Biochemist: What surface does this minibinder cover on its target, the ribosomal silencing factor RsfS from Spirochaetota?

The target sequence is MGGTVLDSKAFAYQSAEILAQHKALNVLVMDVHEIAGWADYFVLATSTSSTHMRGLQKHIEEFLDSEKIDLLNRPEVTDDQCWLLMDAQDVIINIMSAEAREFYDLESLWFNAPRFAVTFRGNGI

The 65-residue starting binder is MSEEEREIREAEREAEEIIRALEESGRPMPRPFREYVRAAVYRERGIPIDKRPPSKYLIERRLRR

The predicted pose of the binder on its target:
Amino acid sequence: MGGTVLDSKAFAYQSAEILAQHKALNVLVMDVHEIAGWADYFVLATSTSSTHMRGLQKHIEEFLDSEKIDLLNRPEVTDDQCWLLMDAQDVIINIMSAEAREFYDLESLWFNAPRFAVTFRGNGI
Amino acid sequence: MSEEEREIREAEREAEEIIRALEESGRPMPRPFREYVRAAVYRERGIPIDKRPPSKYLIERRLRR
């Protein structure tokens, strides 16, 4: 039995798992469907360098291709390379440097959204 | 002007003030961040989703689907 379309919750959590598996820090999935009005989930993750950010982007793009999910626009990367945003319509993925994440404080902006920390504890096979 | 209309205008003014202050800080932002700020301000002020006027960006975003 297989599904033909990955729903936004499953996509958000699987994206978060990919980011955590590739060493993103502080991965968080926020359910914002009753708050934002234009998206269902925000995924936040911290990268440790611009090179790490681009590697995370590549892994997410490979996942999008495998699921035949199109981004609404090209990924947006700020000029200082501290914030990469990928708009997958119902799910918005944000990969940020620690400094940018602290400065913009996105978690506080949506403090009433359900929050689920993603932790990878597998033994790697 | 109704109380509801006043509350929406005040929320929009607050969101624009926050966005402008962030833009003046010199830190670059991706385009959807304005909508992050608007959603947060509307939520803080108790304005439900169905009462929020769509921004030009959100209208254009919907048309891209």
């Amino acid at each position: 039995m297989g599904g033909t379309v990955l729903d936004s919750k499953a996509f958000a959590y699987q994206s978060a798992e990919i980011l955590a598996q590739h060493k993103a820090l502080n991965v968080l999935v926020m359910d914002v469907h009753e708050i934002a009005g234009w998206a269902d989930y925000f995924v936040l993750a911290t990268s440790t360098s611009s090179t790490h950010m681009r590697g995370l982007q590549k892994h997410i793009e490979e996942f999008l291709d495998s699921e035949k999910i199109d981004l609404l626009n090209r990924p947006e990367v700020t000029d200082d390379q501290c914030w990469l945003l990928m708009d997958a319509q119902d799910v918005i993925i944000n990969i940020m440097s620690a400094e940018a994440r602290e400065f913009y404080d996105l978690e506080s902006l949506w403090f009433n959204a359900p929050r689920f920390a993603v932790t990878f504890r597998g033994n790697g096979i | 002007m109704s109380e509801e209309e006043r509350e929406i205008r005040e929320a929009e003014r607050e969101a624009e003030e926050i966005i402008r202050a962030l833009e003046e800080s010199g830190r670059p932002m991706p385009r959807p961040f304005r909508e992050y700020v608007r959603a947060a301000v509307y939520r803080e002020r108790g304005i439900p989703i169905d009462k929020r006027p769509p921004s030009k960006y959100l209208i254009e975003r919907r048309l891209r689907r």

Structural biologist: It covers strands and neighbouring helices and loops rich in aromatic residues, including the target's Trp38, Phe42, Trp83 and Tyr104, alongside acidic Glu76 and Asp87. All the structures and binding effects here come from computation, not measurement.

Biochemist: The binder's Phe33, in helix 2, rests against the target's Trp83, Tyr104 and Leu106. Does F33Y hurt binding?

Structural biologist: No, predicted binding is essentially unchanged. Tyrosine keeps the same partners, so the hydroxyl seems tolerated without adding much. The starting binder remains our working design.

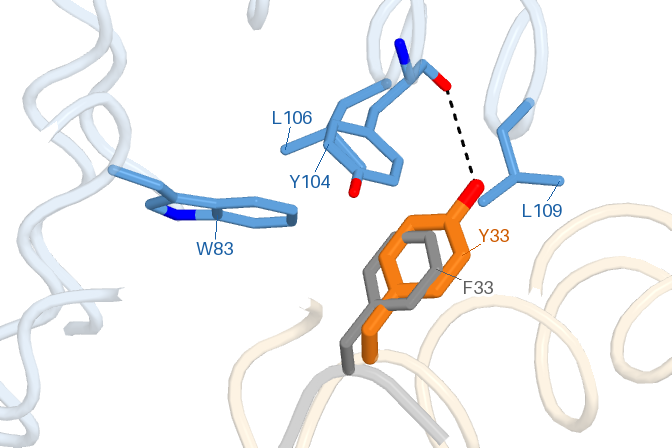
F33Y, with the old side chain gray, the new one orange, and target residues Trp83, Tyr104, Leu106 and Leu109 blue. Throughout, dashed lines are the polar contacts of just the one model drawn; only those that persist from model to model count as bonds in the text.

Biochemist: In helix 3, binder Arg61 forms a salt bridge with target Asp87, touches Trp38, Leu72 and Gln89, and hydrogen-bonds to the backbones of Trp38 and Gln89. Is R61K bad news?

Structural biologist: Yes, modelled binding suffers. Lysine keeps Leu72, the salt bridge and the Gln89 backbone bond, but loses Trp38. Charge alone probably cannot replace arginine's broad guanidinium group, which donates hydrogen bonds in several directions.

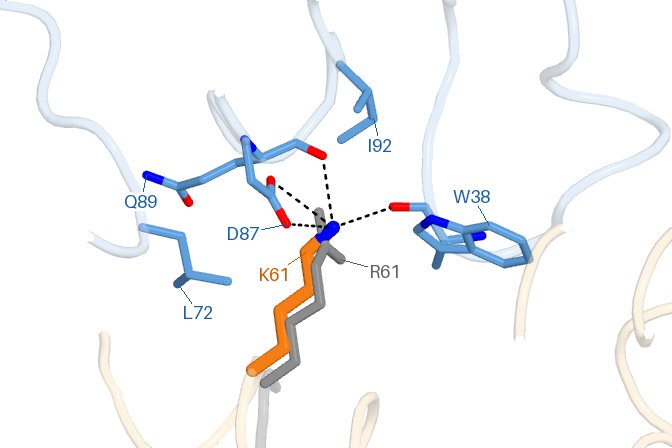
R61K beside target residues Trp38, Leu72, Asp87 and Gln89.

Biochemist: Binder Tyr57, in the same helix, only grazes target Asn73 and Asp87. Briefly, Y57K and binding?

Structural biologist: Impairs it, in the prediction. The lysine reaches target Trp38 and pairs with Asp87, while binder Arg61 trades Asp87 for target Asp90 and loses its Gln89 backbone bond. The new charge may displace a better-placed one.

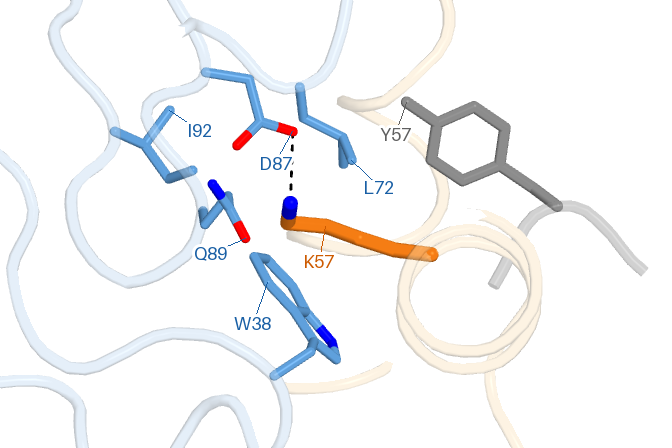
Y57K near target Trp38, Asp87 and Gln89, with the old binder laid onto the new pose.

Biochemist: Suppose someone swaps in R61L, replacing the arginine that links target Asp87, Trp38 and Gln89. Is that an upgrade?

Structural biologist: No, a predicted downgrade. Leucine merely brushes target Leu72 and Asn73, and binder Arg64 loses its hydrogen bond to Asn73. A short, nonpolar side chain presumably cannot sustain this polar network.

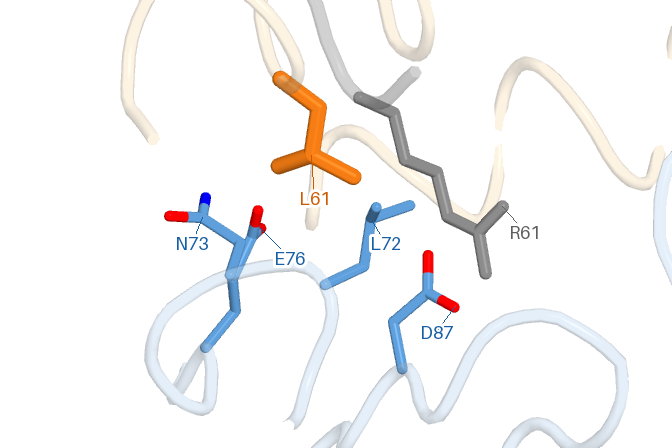
R61L near target Leu72, Asn73 and Asp87, with the old binder laid onto the new pose.

Biochemist: Binder Arg31, in helix 2, lies against target Glu76, making a salt bridge and a backbone hydrogen bond. Does R31Y hurt?

Structural biologist: No, computed binding stays about level. Only the backbone bond survives, which suggests the salt bridge is dispensable. The working design keeps arginine.

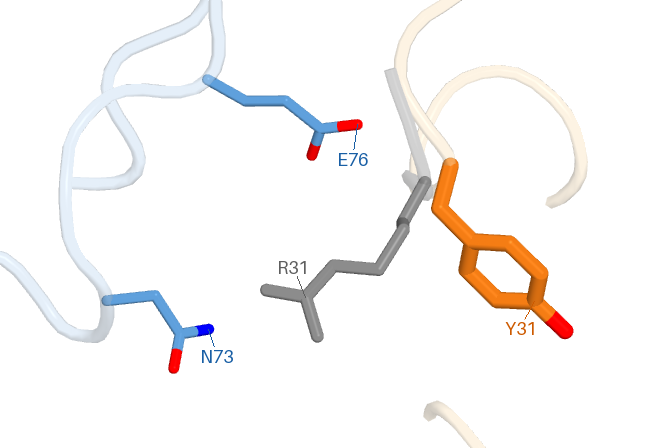
R31Y beside target residues Asn73 and Glu76.

Biochemist: Ile49, in a binder loop, contacts target Glu34 and Gly37. Frankly, is I49L bad news?

Structural biologist: No, the prediction is neutral. Leucine touches the same residues, so the exact branching appears unimportant. The change is not carried forward.

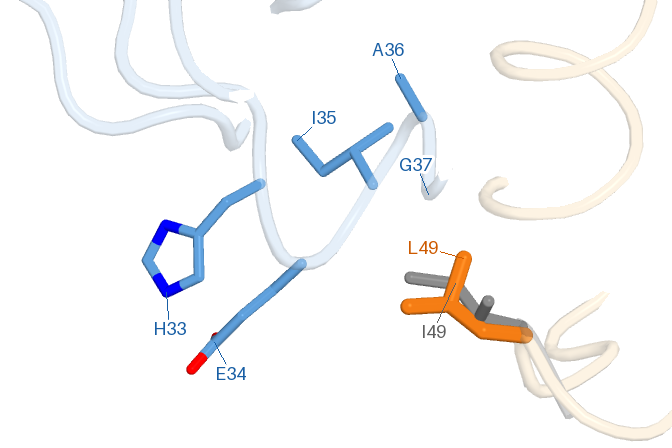
I49L beside the target stretch from His33 to Gly37.

Biochemist: I49F puts a ring where that isoleucine meets target Glu34 and Gly37. In brief, the effect on binding?

Structural biologist: Next to none is predicted. Phenylalanine keeps Gly37 and exchanges Glu34 for target Trp38. There seems to be room for bulk but little reward, and isoleucine stays.

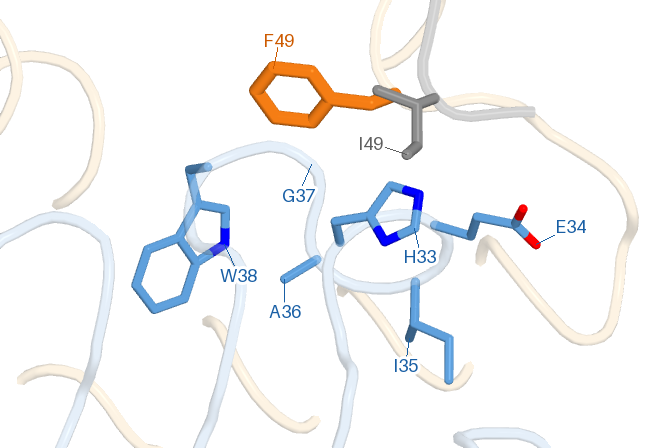
I49F beside target residues Glu34, Gly37 and Trp38.

Biochemist: Suppose the same contact with target Glu34 and Gly37 gets a charge, through I49E. An upgrade?

Structural biologist: No, a downgrade in the model. Glutamate keeps Gly37 but loses Glu34. Phenylalanine loses that contact harmlessly, so the likelier cause is repulsion from Glu34 or the loss of hydrophobic surface.

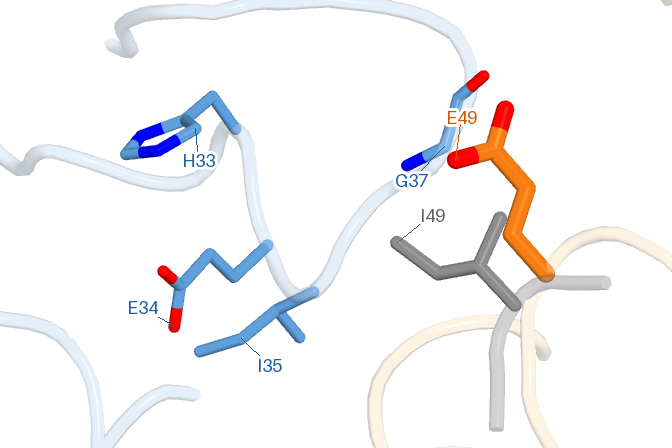
I49E beside target residues His33, Glu34, Ile35 and Gly37.

Biochemist: Binder Arg27, in the loop after helix 1, pairs with target Glu99, touches Phe103 and hydrogen-bonds through its backbone to Tyr104. Does R27P hurt binding?

Structural biologist: No, it is predicted to help. Proline gives up the salt bridge, keeps the backbone bond and nestles against target Ala100, Phe103 and Tyr104. Its ring probably suits this nonpolar patch and may stiffen the loop. This variant becomes the working design.

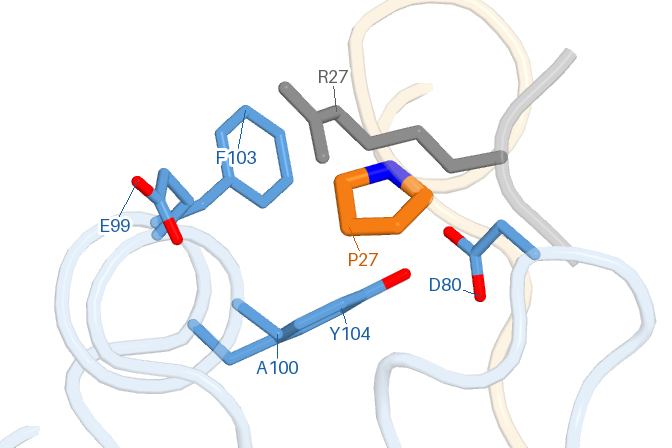
R27P beside target residues Glu99, Ala100, Phe103 and Tyr104.

Biochemist: Binder Glu35, in helix 2, leans on target Trp38. Is E35S bad news?

Structural biologist: Yes, predicted binding suffers. Serine makes no consistent target contact, and binder Arg31 loses its salt bridge and backbone bond to target Glu76. Serine is probably too short to reach Trp38, letting the helix shift.

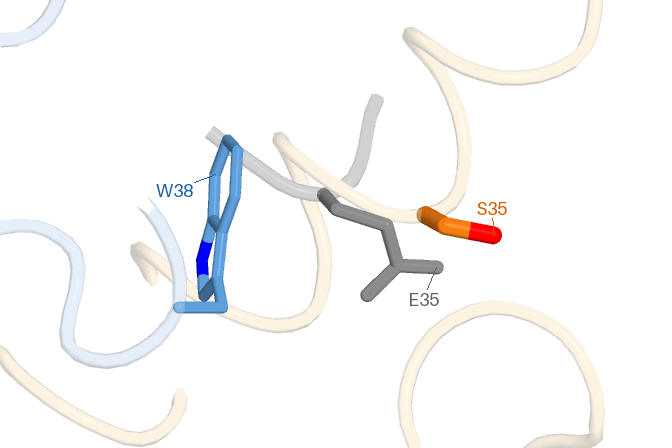
E35S beside target residue Trp38.

Biochemist: Briefly, what about E35L, with leucine replacing that glutamate against target Trp38?

Structural biologist: It impairs computed binding severely. Leucine still touches Trp38, although binder Pro32 loses that tryptophan and binder Pro30 loses target Glu76. Both changes here suggest glutamate's reach and charge matter, but the contacts don't explain so large a drop.

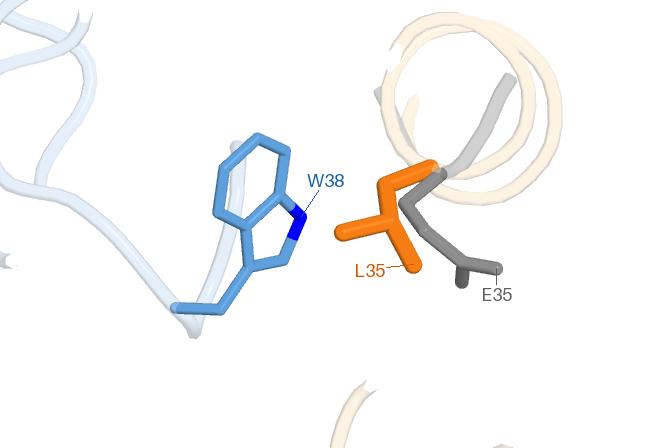
E35L beside target residue Trp38.

Biochemist: Binder Leu58, in helix 3, also rests on target Trp38. Would swapping in L58V be an upgrade?

Structural biologist: No, a predicted downgrade. Valine retains the contact, so the cause is not obvious. It may cover the ring less well, and its beta branching is less suited to a helix.

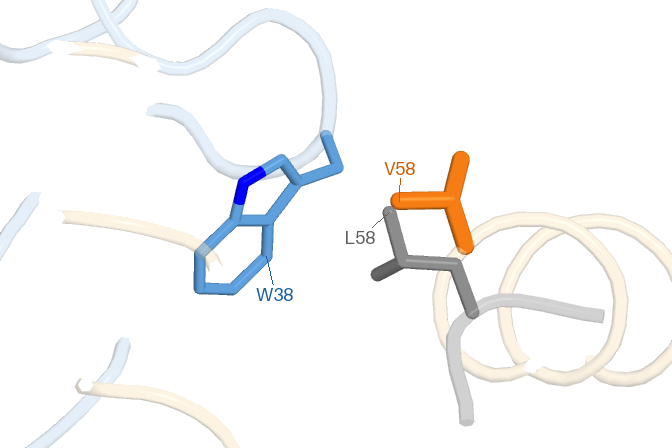
L58V beside target residue Trp38.

Biochemist: Back at binder Arg61, with its bonds to target Asp87, Trp38 and Gln89, does R61F hurt?

Structural biologist: Yes, it hurts modelled binding badly. Those interactions vanish, and phenylalanine makes only a backbone hydrogen bond to target Asn73. Binder Arg62 picks up the Trp38 backbone, apparently without compensating. As with lysine and leucine, the likely problem is losing arginine's combination of charge, reach and hydrogen bonding.

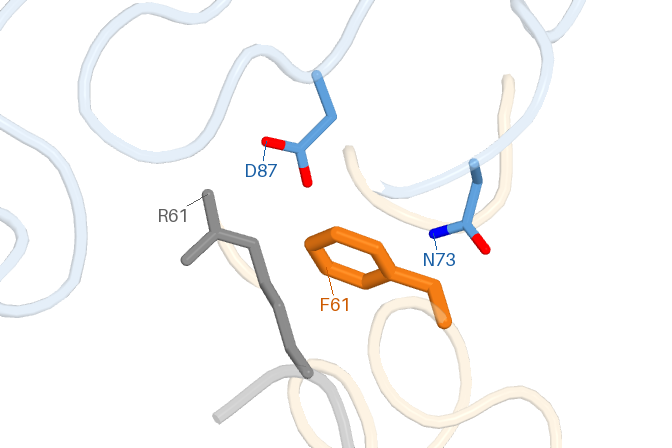
R61F near target Asn73 and Asp87, with the old binder laid onto the new pose.

Biochemist: Pro30, in the binder loop before helix 2, sits against target Glu76, Trp83 and Leu85. Is P30L bad news?

Structural biologist: No, it's neutral news in the prediction. Leucine holds those contacts and adds target Thr78, so either nonpolar side chain seems to serve. Proline stays.

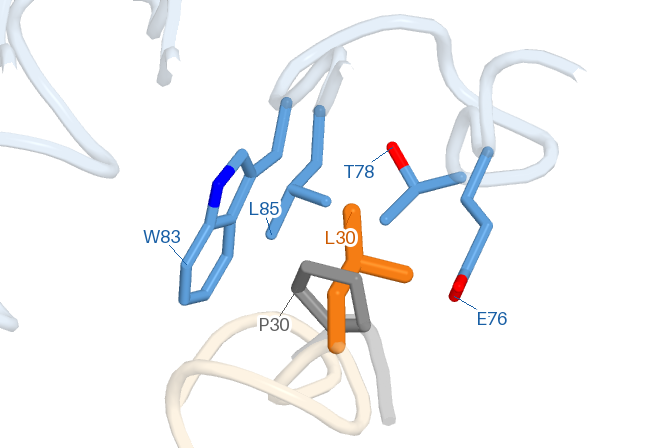
P30L beside target residues Glu76, Thr78, Trp83 and Leu85.

Biochemist: In the working design, Phe33 touches target Trp83, Tyr104, Leu106 and Leu109. Briefly, F33I and binding?

Structural biologist: Improves it, by prediction. Isoleucine keeps Trp83 and exchanges the others for Phe42 and Leu85 on the target's strands. A compact, branched side chain may fit that surface better than phenylalanine or tyrosine. F33I joins R27P in the working design.

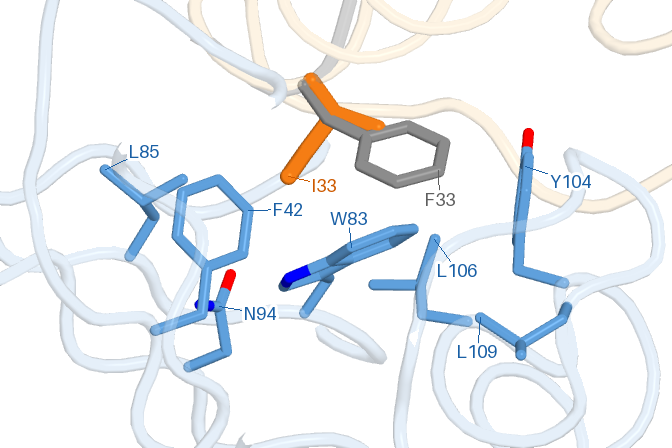
F33I among target residues Phe42, Trp83, Leu85, Tyr104, Leu106 and Leu109.

Biochemist: Binder Arg43, in helix 2, contacts target Ile35. Suppose someone swaps in R43H. Is that an upgrade?

Structural biologist: Yes, a predicted upgrade, and it is kept. Histidine still touches Ile35, while binder Leu22, Ser25 and Ile33 gain target Glu107, Phe103 and Leu109, respectively. A smaller, mostly neutral ring may suit a hydrophobic neighbour better, though the local contact doesn't settle the reason.

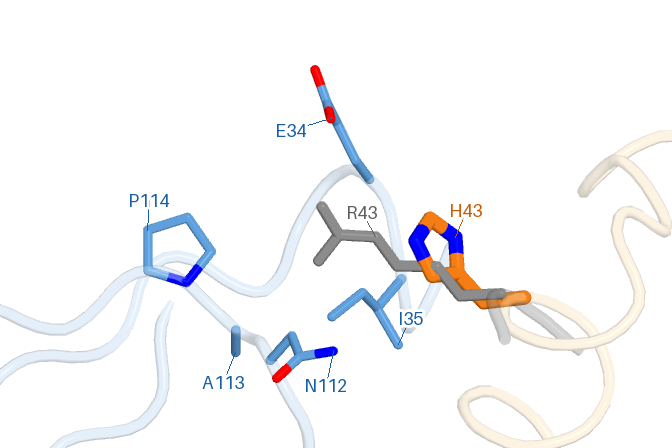
R43H beside target residues Glu34, Ile35 and Ala113.

Biochemist: Which design comes out best overall?

Structural biologist: R27P+F33I+R43H, which has a confidently modelled interface and is predicted to bind far better than the start.

Its sequence is MSEEEREIREAEREAEEIIRALEESGPPMPRPIREYVRAAVYHERGIPIDKRPPSKYLIERRLRR

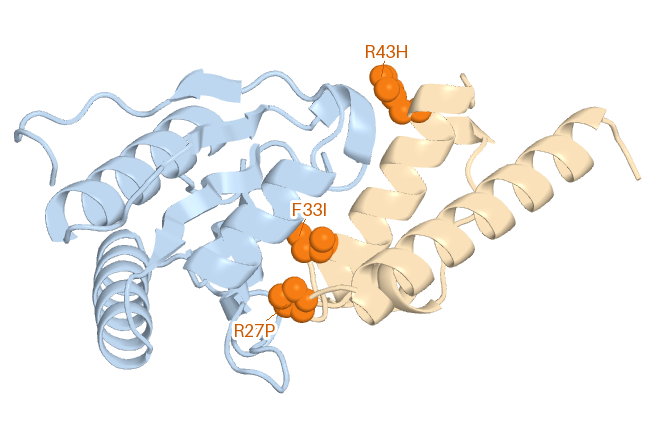
The whole final complex, with the target pale blue, the binder pale orange and the side chains of R27P+F33I+R43H as orange spheres.

Biochemist: So what does this target want from a binder?

Structural biologist: The predictions favor compact side chains on its nonpolar patches: proline at binder position 27 against target Phe103 and Tyr104, isoleucine at 33 against Phe42, Trp83 and Leu85, and histidine at 43 beside Ile35. They also favor keeping binder Glu35 and Leu58 on target Trp38, and binder Arg61 bridging target Asp87 and the nearby backbone.

Binder positions 30, 31 and 49 look more forgiving, accepting leucine, tyrosine, and leucine or phenylalanine, respectively. The changes to avoid, by these predictions, are glutamate at 49, a competing lysine at 57, valine at 58, serine or especially leucine at 35, and lysine, leucine or especially phenylalanine at 61.